Q: How does an antibody grip a surface where charged side chains, many of them acidic, lie among scattered hydrophobic ones? Covering a charge takes away its water, and the interface has to make up that cost. The site here is a stretch of mostly helices and loops on an archaeal HicA family toxin, from a type II toxin-antitoxin system.

The target sequence is: MKARDVQRALEKKGFQKKEGGRHTKYILYVEGKKTRVITVFSRGRDKKELGNDLLRRIKKQLHLEEDDMFQDFVECPLTYEDYLSVLRQKGVI

The starting antibody Fv is: VH: QVQLVQSGAEVKKPGASVKVSCKASGYNFLDGYIHWVRQAPGQGLEWMGYILIVNGSPKYHQNFKDRVTMTRDTSISTAYMELSRLRSDDTAVYYCARLVYYEDINRVDFYWGQGTTVTVSS VL: DIVMSQSPSSLSASVGDRVTITCKSSQSLKLSYIPYNKLAWYQQKPGKSPKLLIYWATNRESGVPDRFSGSGSGTDFTLTISSLQPEDFATYYCQQWLRDITFGQGTKLEIK

Structure prediction before any mutation:
């Protein structure tokens, strides 16, 4: 799974990109306000396959470690509203 | 109250473009999607795509992908749908719609604009 | 795309009748970790925008009379009107919102 595919999904699920020096942050916004849900990518690696360690870290940061949640987030059908429902059930937001 | 108010009716010739506006009020405009749906005379409802307001990221149905552009202006709480290279079969009522989750009462509403009639004729 | 198949396309009925409209999706409208089906029912009268009747397959929207009920899960869904009233003659649509949005083709309910 390429970093770009995950980044595109983040944008469709309410994350805003914040560019940094070596890293790009994606921060989930709800009702226009930042949440504590954040994931980070290395700049310039968007076309590279994500390794298993990095994928595991991203899934944990997004609270999508269970079932097909991460796959459904990246490729659909898990929508922005569904994602918020998952996070609320987990007490994250 | 959530309210979506659309721009007025338009008459266009084939080959032209139309840009329909949808002004939102009664909620935080940055939260969620605005969907666009059209309905030709005597026909069913056809989804065209959506835009996620917080970051402006759109998704288009493949039937409209190369002719539609969805945008928003967060400073005036307004979403836009522009359809180019109009054909006579683009004659329809165009709706904007928004889904709202009321998490505290475990409820969902879909709010619809009043519709914008676009007529494409030579 | 998820295809939504409504049946029947049109229906003639009398005031007081019980009617049933069915909707079948090409894919399940329920994710295993989400407790509800992404299926809605709408009523539309000529010249008006659609009106939400039922969301999550079974939940009545506020202000919708209790003669309207939704049932079903997964791929097979039903809208039931238990005793038709004069104001119920309209076109009815099912809608999935699991993956994008698609609508059924509509069911036109006419007075007999």
């Amino acid at each position: 799974m390429k970093a770009r595919d995950v980044q595109r999904a983040l944008e469709k699920k309410g994350f805003q990109k914040k560019e940094g020096g070596r890293h790009t942050k994606y921060i989930l916004y709800v009702e226009g306000k930042k949440t504590r849900v954040i994931t980070v990518f290395s700049r310039g690696r968007d076309k590279k396959e994500l390794g298993n360690d990095l994928l595991r870290r991203i899934k944990k940061q997004l609270h999508l470690e269970e079932d097909d949640m991460f796959q459904d987030f990246v490729e659909c059908p898990l929508t922005y509203e569904d994602y918020l429902s998952v996070l609320r059930q987990k007490g994250v937001i | 109250q959530v309210q979506l108010v659309q721009s007025g009716a338009e008459v266009k010739k084939p080959g032209a473009s139309v840009k329909v506006s949808c002004k939102a009020s009664g909620y935080n405009f940055l939260d969620g999607y605005i969907h666009w749906v059209r309905q030709a005379p005597g026909q069913g409802l056809e989804w065209m795509g959506y835009i996620l307001i917080v970051n402006g990221s759109p998704k288009y149905h493949q039937n409209f992908k190369d002719r539609v552009t969805m945008t928003r202006d967060t400073s005036i709480s307004t979403a836009y749908m522009e359809l180019s290279r109009l054909r006579s079969d683009d004659t329809a009522v165009y709706y904007c719609a928004r889904l709202v989750y009321y998490e505290d009462i475990n409820r969902v509403d879909f709010y619809w604009g009043q519709g914008t009639t676009v007529t494409v004729s030579s | 795309d998820i295809v939504m198949s409504q049946s029947p396309s049109s229906l003639s009925a009398s005031v007081g009748d019980r009617v049933t409209i069915t909707c079948k999706s090409s894919q399940s409208l329920k994710l295993s970790y989400i407790p509800y089906n992404k299926l809605a029912w709408y009523q539309q009268k000529p010249g008006k925008s659609p009106k939400l009747l039922i969301y999550w397959a079974t939940n009545r929207e506020s202000g919708v009379p209790d003669r309207f009920s939704g049932s079903g899960s997964g791929t097979d869904f039903t809208l039931t009107i238990s005793s038709l009233q004069p104001e119920d003659f309209a076109t009815y649509y099912c809608q999935q919102w699991l993956r994008d949005i698609t609508f059924g083709q509509g069911t036109k309910l006419e007075i007999k």

A: At the start, the heavy chain meets target residues including K12, Y80, E81 and R88, while the light chain lies against target P77, L78 and D82. Numbering runs sequentially along each chain and follows no antibody scheme. Every structure and outcome here is a computed prediction, with no laboratory measurement behind it. Each candidate is compared with the baseline, meaning the best design so far.

Q: What does light K38V do in CDR-L1?

A: Predicted binding is reduced. Light K38 forms a salt bridge with target D82, which a short, uncharged valine cannot supply. The candidate has no reliable placement on the target, so blaming the lost bridge is an inference. Lysine stays.

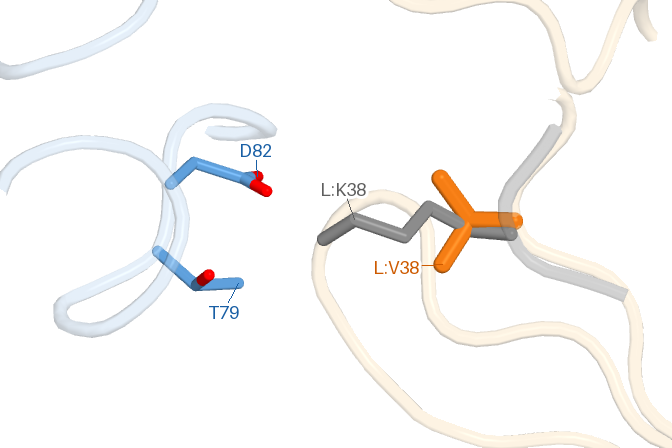
Light K38V, laid onto the baseline pose near target T79 and D82, with the old side chain gray, the new one orange and target residues blue. The close-ups each come from a single predicted structure, whose polar contacts are dashed; the description keeps to bonds found in a majority of the models.

Q: And light K38R?

A: Predicted binding is about unchanged, and the baseline keeps lysine. Arginine preserves the salt bridge to target D82 and adds a hydrogen bond to the backbone of target P77. Losses elsewhere may offset that gain: heavy Y33 gives up its bond to the target K12 backbone, and light R99 comes away from target P77.

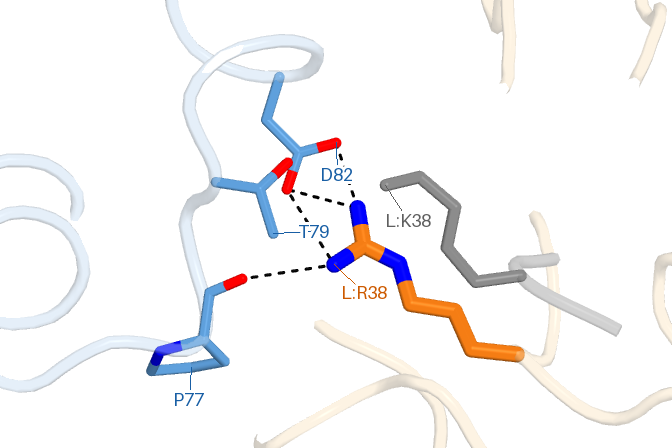
Light K38R with target P77, T79 and D82.

Q: How does heavy Y33E fare in CDR-H1?

A: It is expected to hurt and is not kept. The tyrosine rests against target Y80 and E81 and hydrogen-bonds to the backbones of target K12 and Y80. Glutamate removes the ring and may reach uncomfortably close to the negative charge of E81, though no dependable structure emerges to show this.

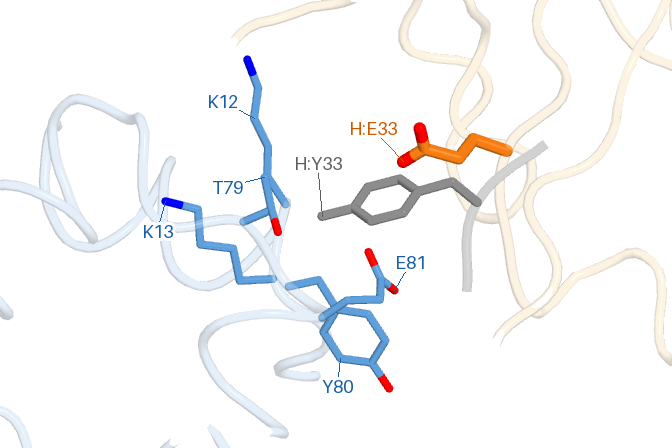
Heavy Y33E with target K12, K13, T79, Y80 and E81.

Q: What about light K38Y?

A: Computed binding goes down, and the arrangement of the complex is uncertain. Tyrosine offers length and a hydroxyl, but no charge to pair with target D82. Taken with valine and arginine, it suggests that positive charge is what matters here. The starting design remains the baseline.

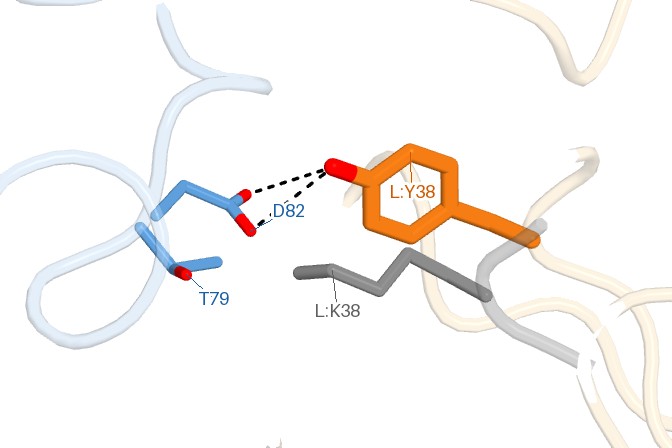
Light K38Y with target T79 and D82.

Q: In CDR-H3, what comes of heavy Y101K?

A: Computed binding stays about level. In this baseline the tyrosine only grazes target E81, and lysine finds no lasting partner despite the acidic surface. Little is lost or gained, and the edit is not carried forward.

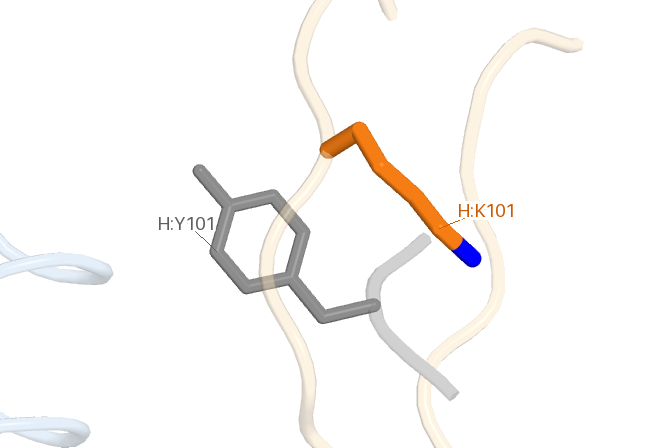
Heavy Y101K, with the old binder laid onto the new pose and no target residue near enough to draw.

Q: What happens with light Y36F in CDR-L1?

A: Predicted binding is greatly improved, and this candidate becomes the baseline. The tyrosine just brushes target D82 and S85, while phenylalanine, which lacks its hydroxyl, makes no consistent target contact.

The gains appear on the other chain. Heavy Y33 trades its hydrogen bond to the target K12 backbone for one to target E81, heavy N55 settles against target Q16, and heavy Y102 meets target L84. Removing a poorly satisfied hydroxyl may let the Fv sit better, but the local contacts do not explain so large an effect.

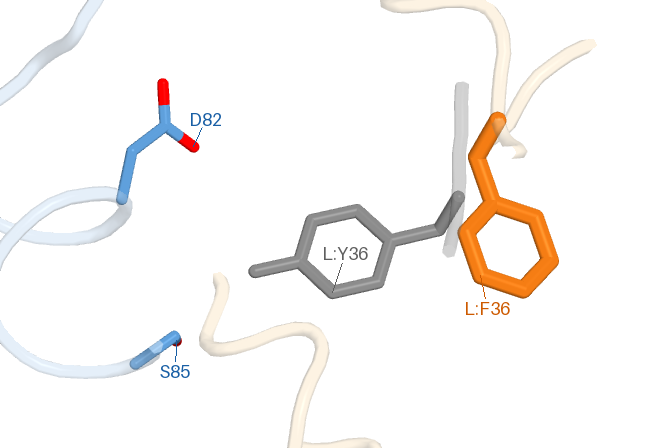
Light Y36F with target D82 and S85.

Q: How does heavy Y102I in CDR-H3 compare with that baseline?

A: It is expected to be a much weaker binder, so tyrosine stays. The ring lies across target E81, L84 and R88, where it can cover both the leucine and the carbon stems of the charged residues. A smaller, branched isoleucine probably cannot span that surface, although its own contacts cannot be assigned with confidence.

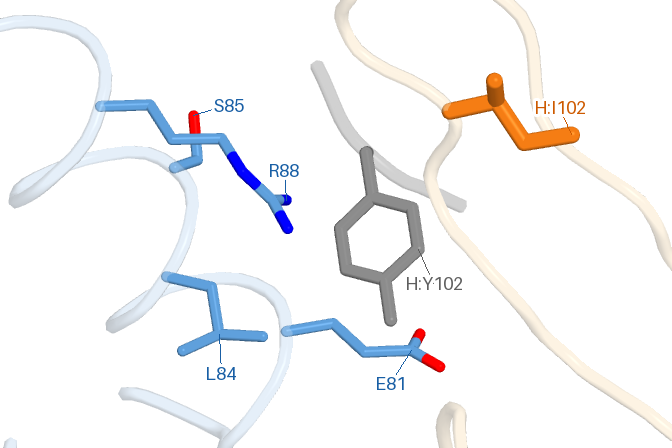
Heavy Y102I with target E81, L84, S85 and R88.

Q: What does heavy Y33W give?

A: Computed binding goes down sharply, and the edit is dropped. Heavy Y33 now touches target Y80 and E81, with hydrogen bonds to the Y80 backbone and to E81. Tryptophan is bulkier and lacks the hydroxyl, so crowding is a plausible cause. No trustworthy pose is available to check it.

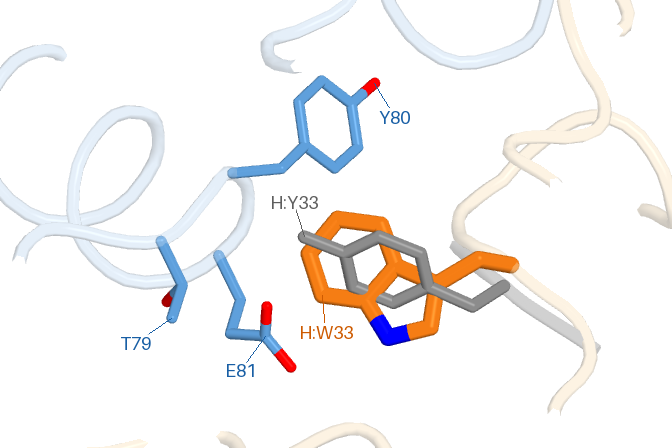
Heavy Y33W, laid onto the baseline pose, with target T79, Y80 and E81.

Q: And heavy L52V, in CDR-H2?

A: Predicted binding is greatly reduced. Leucine reaches target K13 and Y80, whereas the shorter valine rests on target K12. New hydrogen bonds form, including one from heavy S57 to target K12, but heavy Y33 loses its bond to target E81, and heavy L30 and N55 lose their packing against target E31 and Q16, respectively. Leucine's reach seems to help seat the surrounding loops, and it is retained.

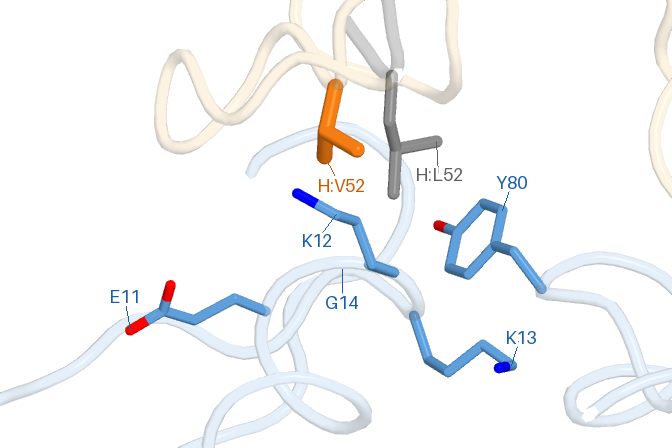
Heavy L52V with target E11, K12, K13, G14 and Y80.

Q: What is the result of heavy Y33D?

A: Predicted binding is improved, and the edit joins light Y36F in the baseline. Aspartate gives up the tyrosine's packing and hydrogen bonds and sits near the like charge of target E81, which alone looks unfavorable. However, heavy Y101 now lies against target E81 and hydrogen-bonds to target T79 and D82.

A short side chain may make room for heavy Y101 in a way that the longer glutamate and bulky tryptophan do not. That reading is tentative, especially as the glutamate candidate lacks light Y36F.

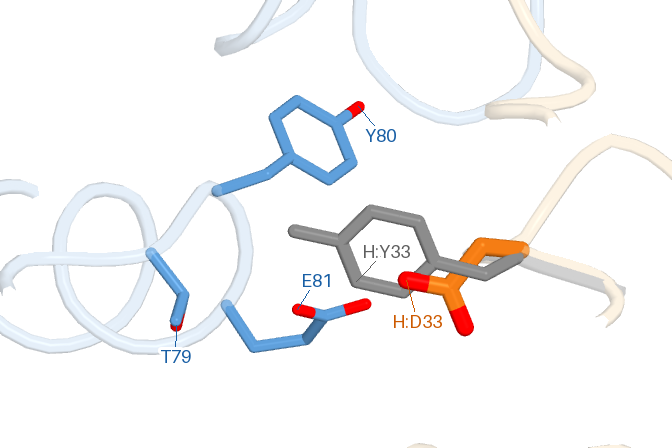
Heavy Y33D with target T79, Y80 and E81.

Q: In CDR-L1, how does light I34V turn out?

A: It is expected to hurt badly, and isoleucine stays. Light I34 presses against target D82, and valine, one carbon smaller, hardly reaches it. Heavy Y102 also loses its packing with target E81 and R88, while heavy E103 loses a hydrogen bond to target Q89 and ends up near the like charge of D82. This small contact may help position CDR-H3.

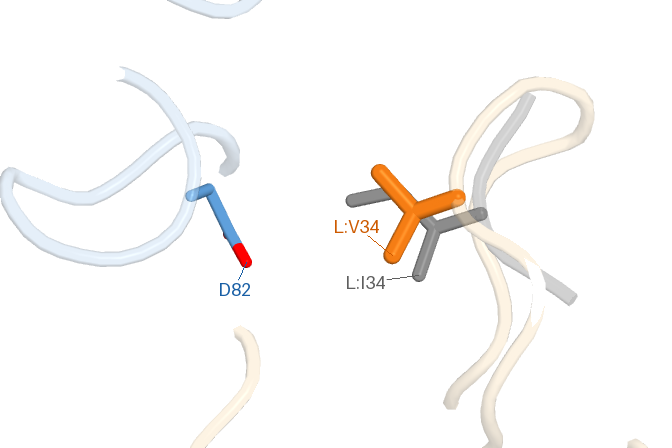
Light I34V with target D82.

Q: What about heavy E103F in CDR-H3?

A: Computed binding goes up, making this the new baseline. Glutamate hydrogen-bonds to target Q89 and, through its backbone, to target S85. Phenylalanine keeps the backbone bond and exchanges the other for packing along target D82, S85 and V86. Heavy V54 also gains contact with target Y80. The likely benefit is that a neutral ring covers more of the helix while removing a negative charge from an acidic neighborhood.

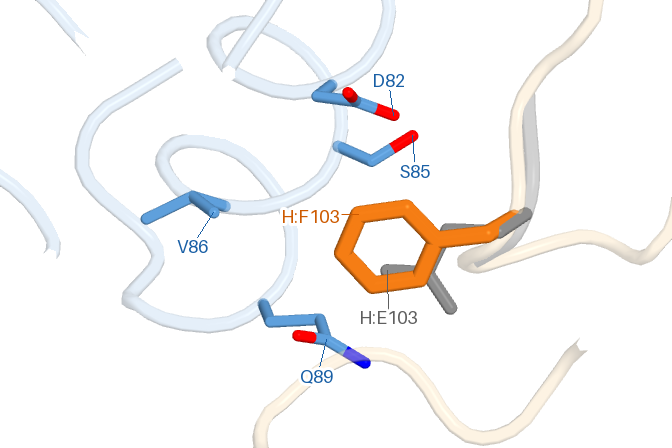
Heavy E103F with target D82, S85, V86 and Q89.

Q: What does heavy L30M do in CDR-H1?

A: Predicted binding is essentially unchanged. Leucine touches target E31, and the more flexible methionine touches both E31 and G32. The added reach over this target loop apparently counts for little, and the baseline keeps leucine.

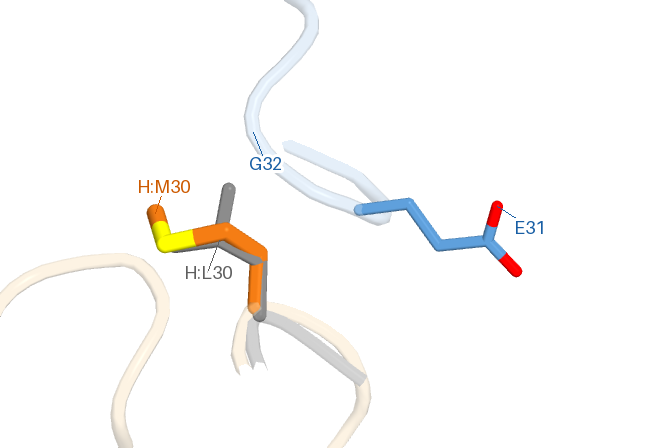
Heavy L30M with target E31 and G32.

Q: And heavy D104K, in CDR-H3?

A: This candidate is expected to be a far weaker binder and is set aside. Aspartate makes a salt bridge with target R88, hydrogen-bonds to target S85, and nestles against both and target Q89. Lysine holds no stable contact, plausibly because it brings a positive charge toward the arginine. Heavy L30, L52 and V54 lose contacts too, which suggests a wider disturbance.

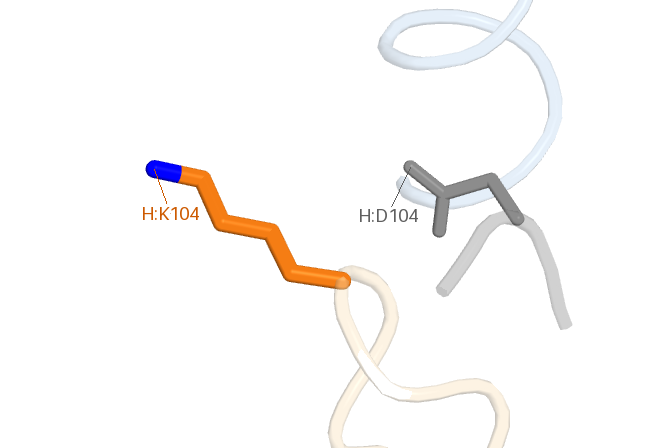
Heavy D104K, with the old binder laid onto the new pose and no target residue close enough to show.

Q: How does heavy Y102N fare?

A: Computed binding falls steeply, so the baseline stands. Where tyrosine covers target E81, L84 and R88, asparagine merely skims R88. Its neighbors, heavy Y101 and F103, lose packing with target T79 and V86, respectively, and new contacts from CDR-H1 do not appear to compensate. Since neither a smaller polar residue nor isoleucine substitutes, the broad ring seems to be the important feature.

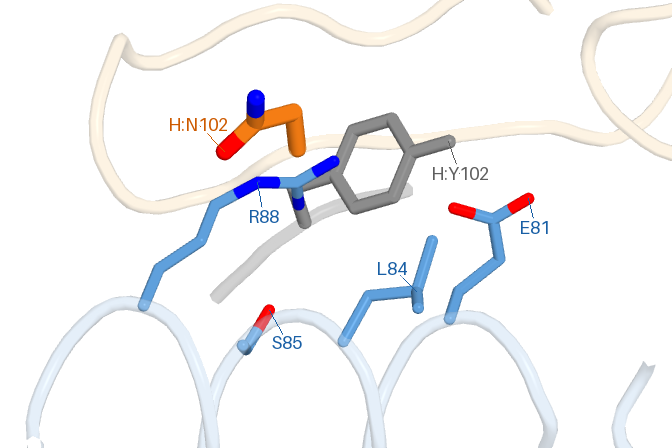
Heavy Y102N with target E81, L84, S85 and R88.

Q: In CDR-L3, what comes of light R99S?

A: Predicted binding holds about steady. Arginine leans on target C76 and P77 without forming a salt bridge, and serine only just reaches them. That packing seems to contribute little. The edit is not adopted.

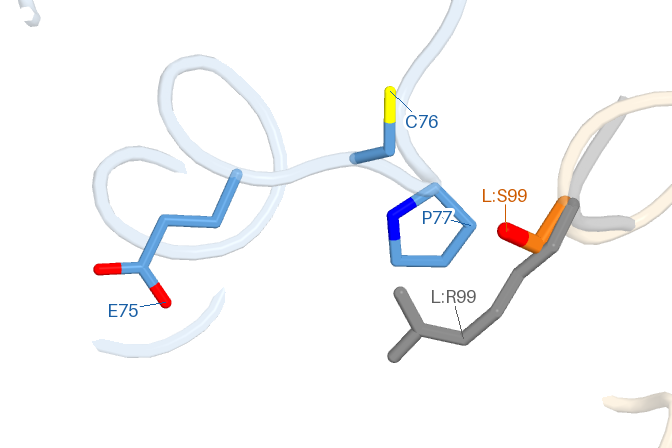
Light R99S with target E75, C76 and P77.

Q: And light R99M?

A: It is expected neither to help nor to hurt appreciably. Methionine keeps the contact with target C76 but not P77, and heavy V54 slips off target Y80. Together with serine, this suggests that the position needs neither charge nor length, though arginine remains in the baseline.

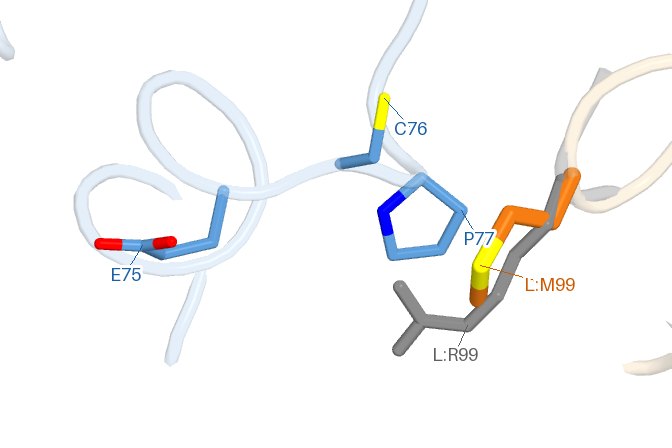
Light R99M with target E75, C76 and P77.

Q: What happens with light W97F, also in CDR-L3?

A: Computed binding is much the same. Neither ring has a persistent contact with the target, so the smaller one presumably disturbs little at the interface. Tryptophan stays.

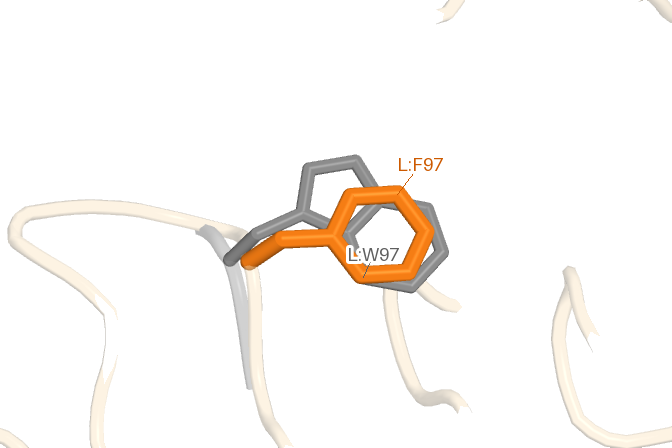
Light W97F, with no target residue near enough to appear.

Q: Which design comes out best overall?

A: It is the one carrying light Y36F, heavy Y33D and heavy E103F. Its predicted binding is greatly improved over the start, and its interface is modelled with confidence.

Its sequence is: VH: QVQLVQSGAEVKKPGASVKVSCKASGYNFLDGDIHWVRQAPGQGLEWMGYILIVNGSPKYHQNFKDRVTMTRDTSISTAYMELSRLRSDDTAVYYCARLVYYFDINRVDFYWGQGTTVTVSS VL: DIVMSQSPSSLSASVGDRVTITCKSSQSLKLSYIPFNKLAWYQQKPGKSPKLLIYWATNRESGVPDRFSGSGSGTDFTLTISSLQPEDFATYYCQQWLRDITFGQGTKLEIK

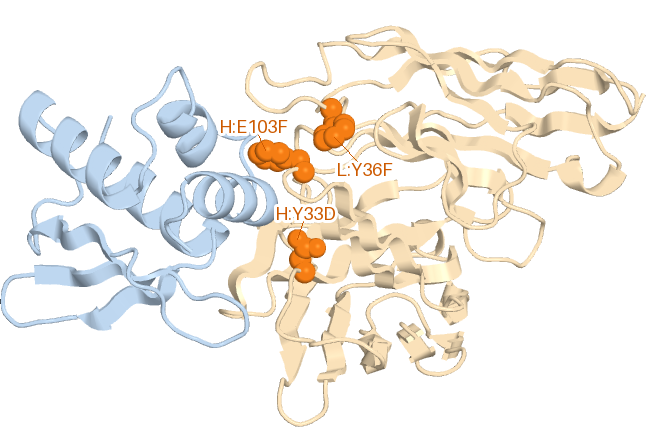
The whole final complex, with the target pale blue, the binder pale orange and the side chains that differ from the start as orange spheres.

Q: So what does this target want from a binder?

A: The predictions favor aromatic cover along the target helix from E81 to Q89, with heavy Y102 over target E81, L84 and R88, and heavy F103 over target D82, S85 and V86. They also favor matched charges: an acid at heavy 104 for target R88, and lysine or arginine at light 38 for target D82. Heavy L52 and light I34 appear to need their full reach, toward target K13 and Y80 for the former and target D82 for the latter.

Phenylalanine at light 36 and, alongside it, aspartate at heavy 33 are preferred, apparently for the contacts they allow elsewhere. Heavy 30, light 97 and light 99 tolerate the edits tried. Heavy 101 accepts lysine before its tyrosine engages target T79 and E81, but that tolerance may not carry over.

The predictions argue against glutamate or tryptophan at heavy 33, shortening heavy 52 or light 34 to valine, removing the ring at heavy 102, neutralizing light 38, and reversing the charge at heavy 104.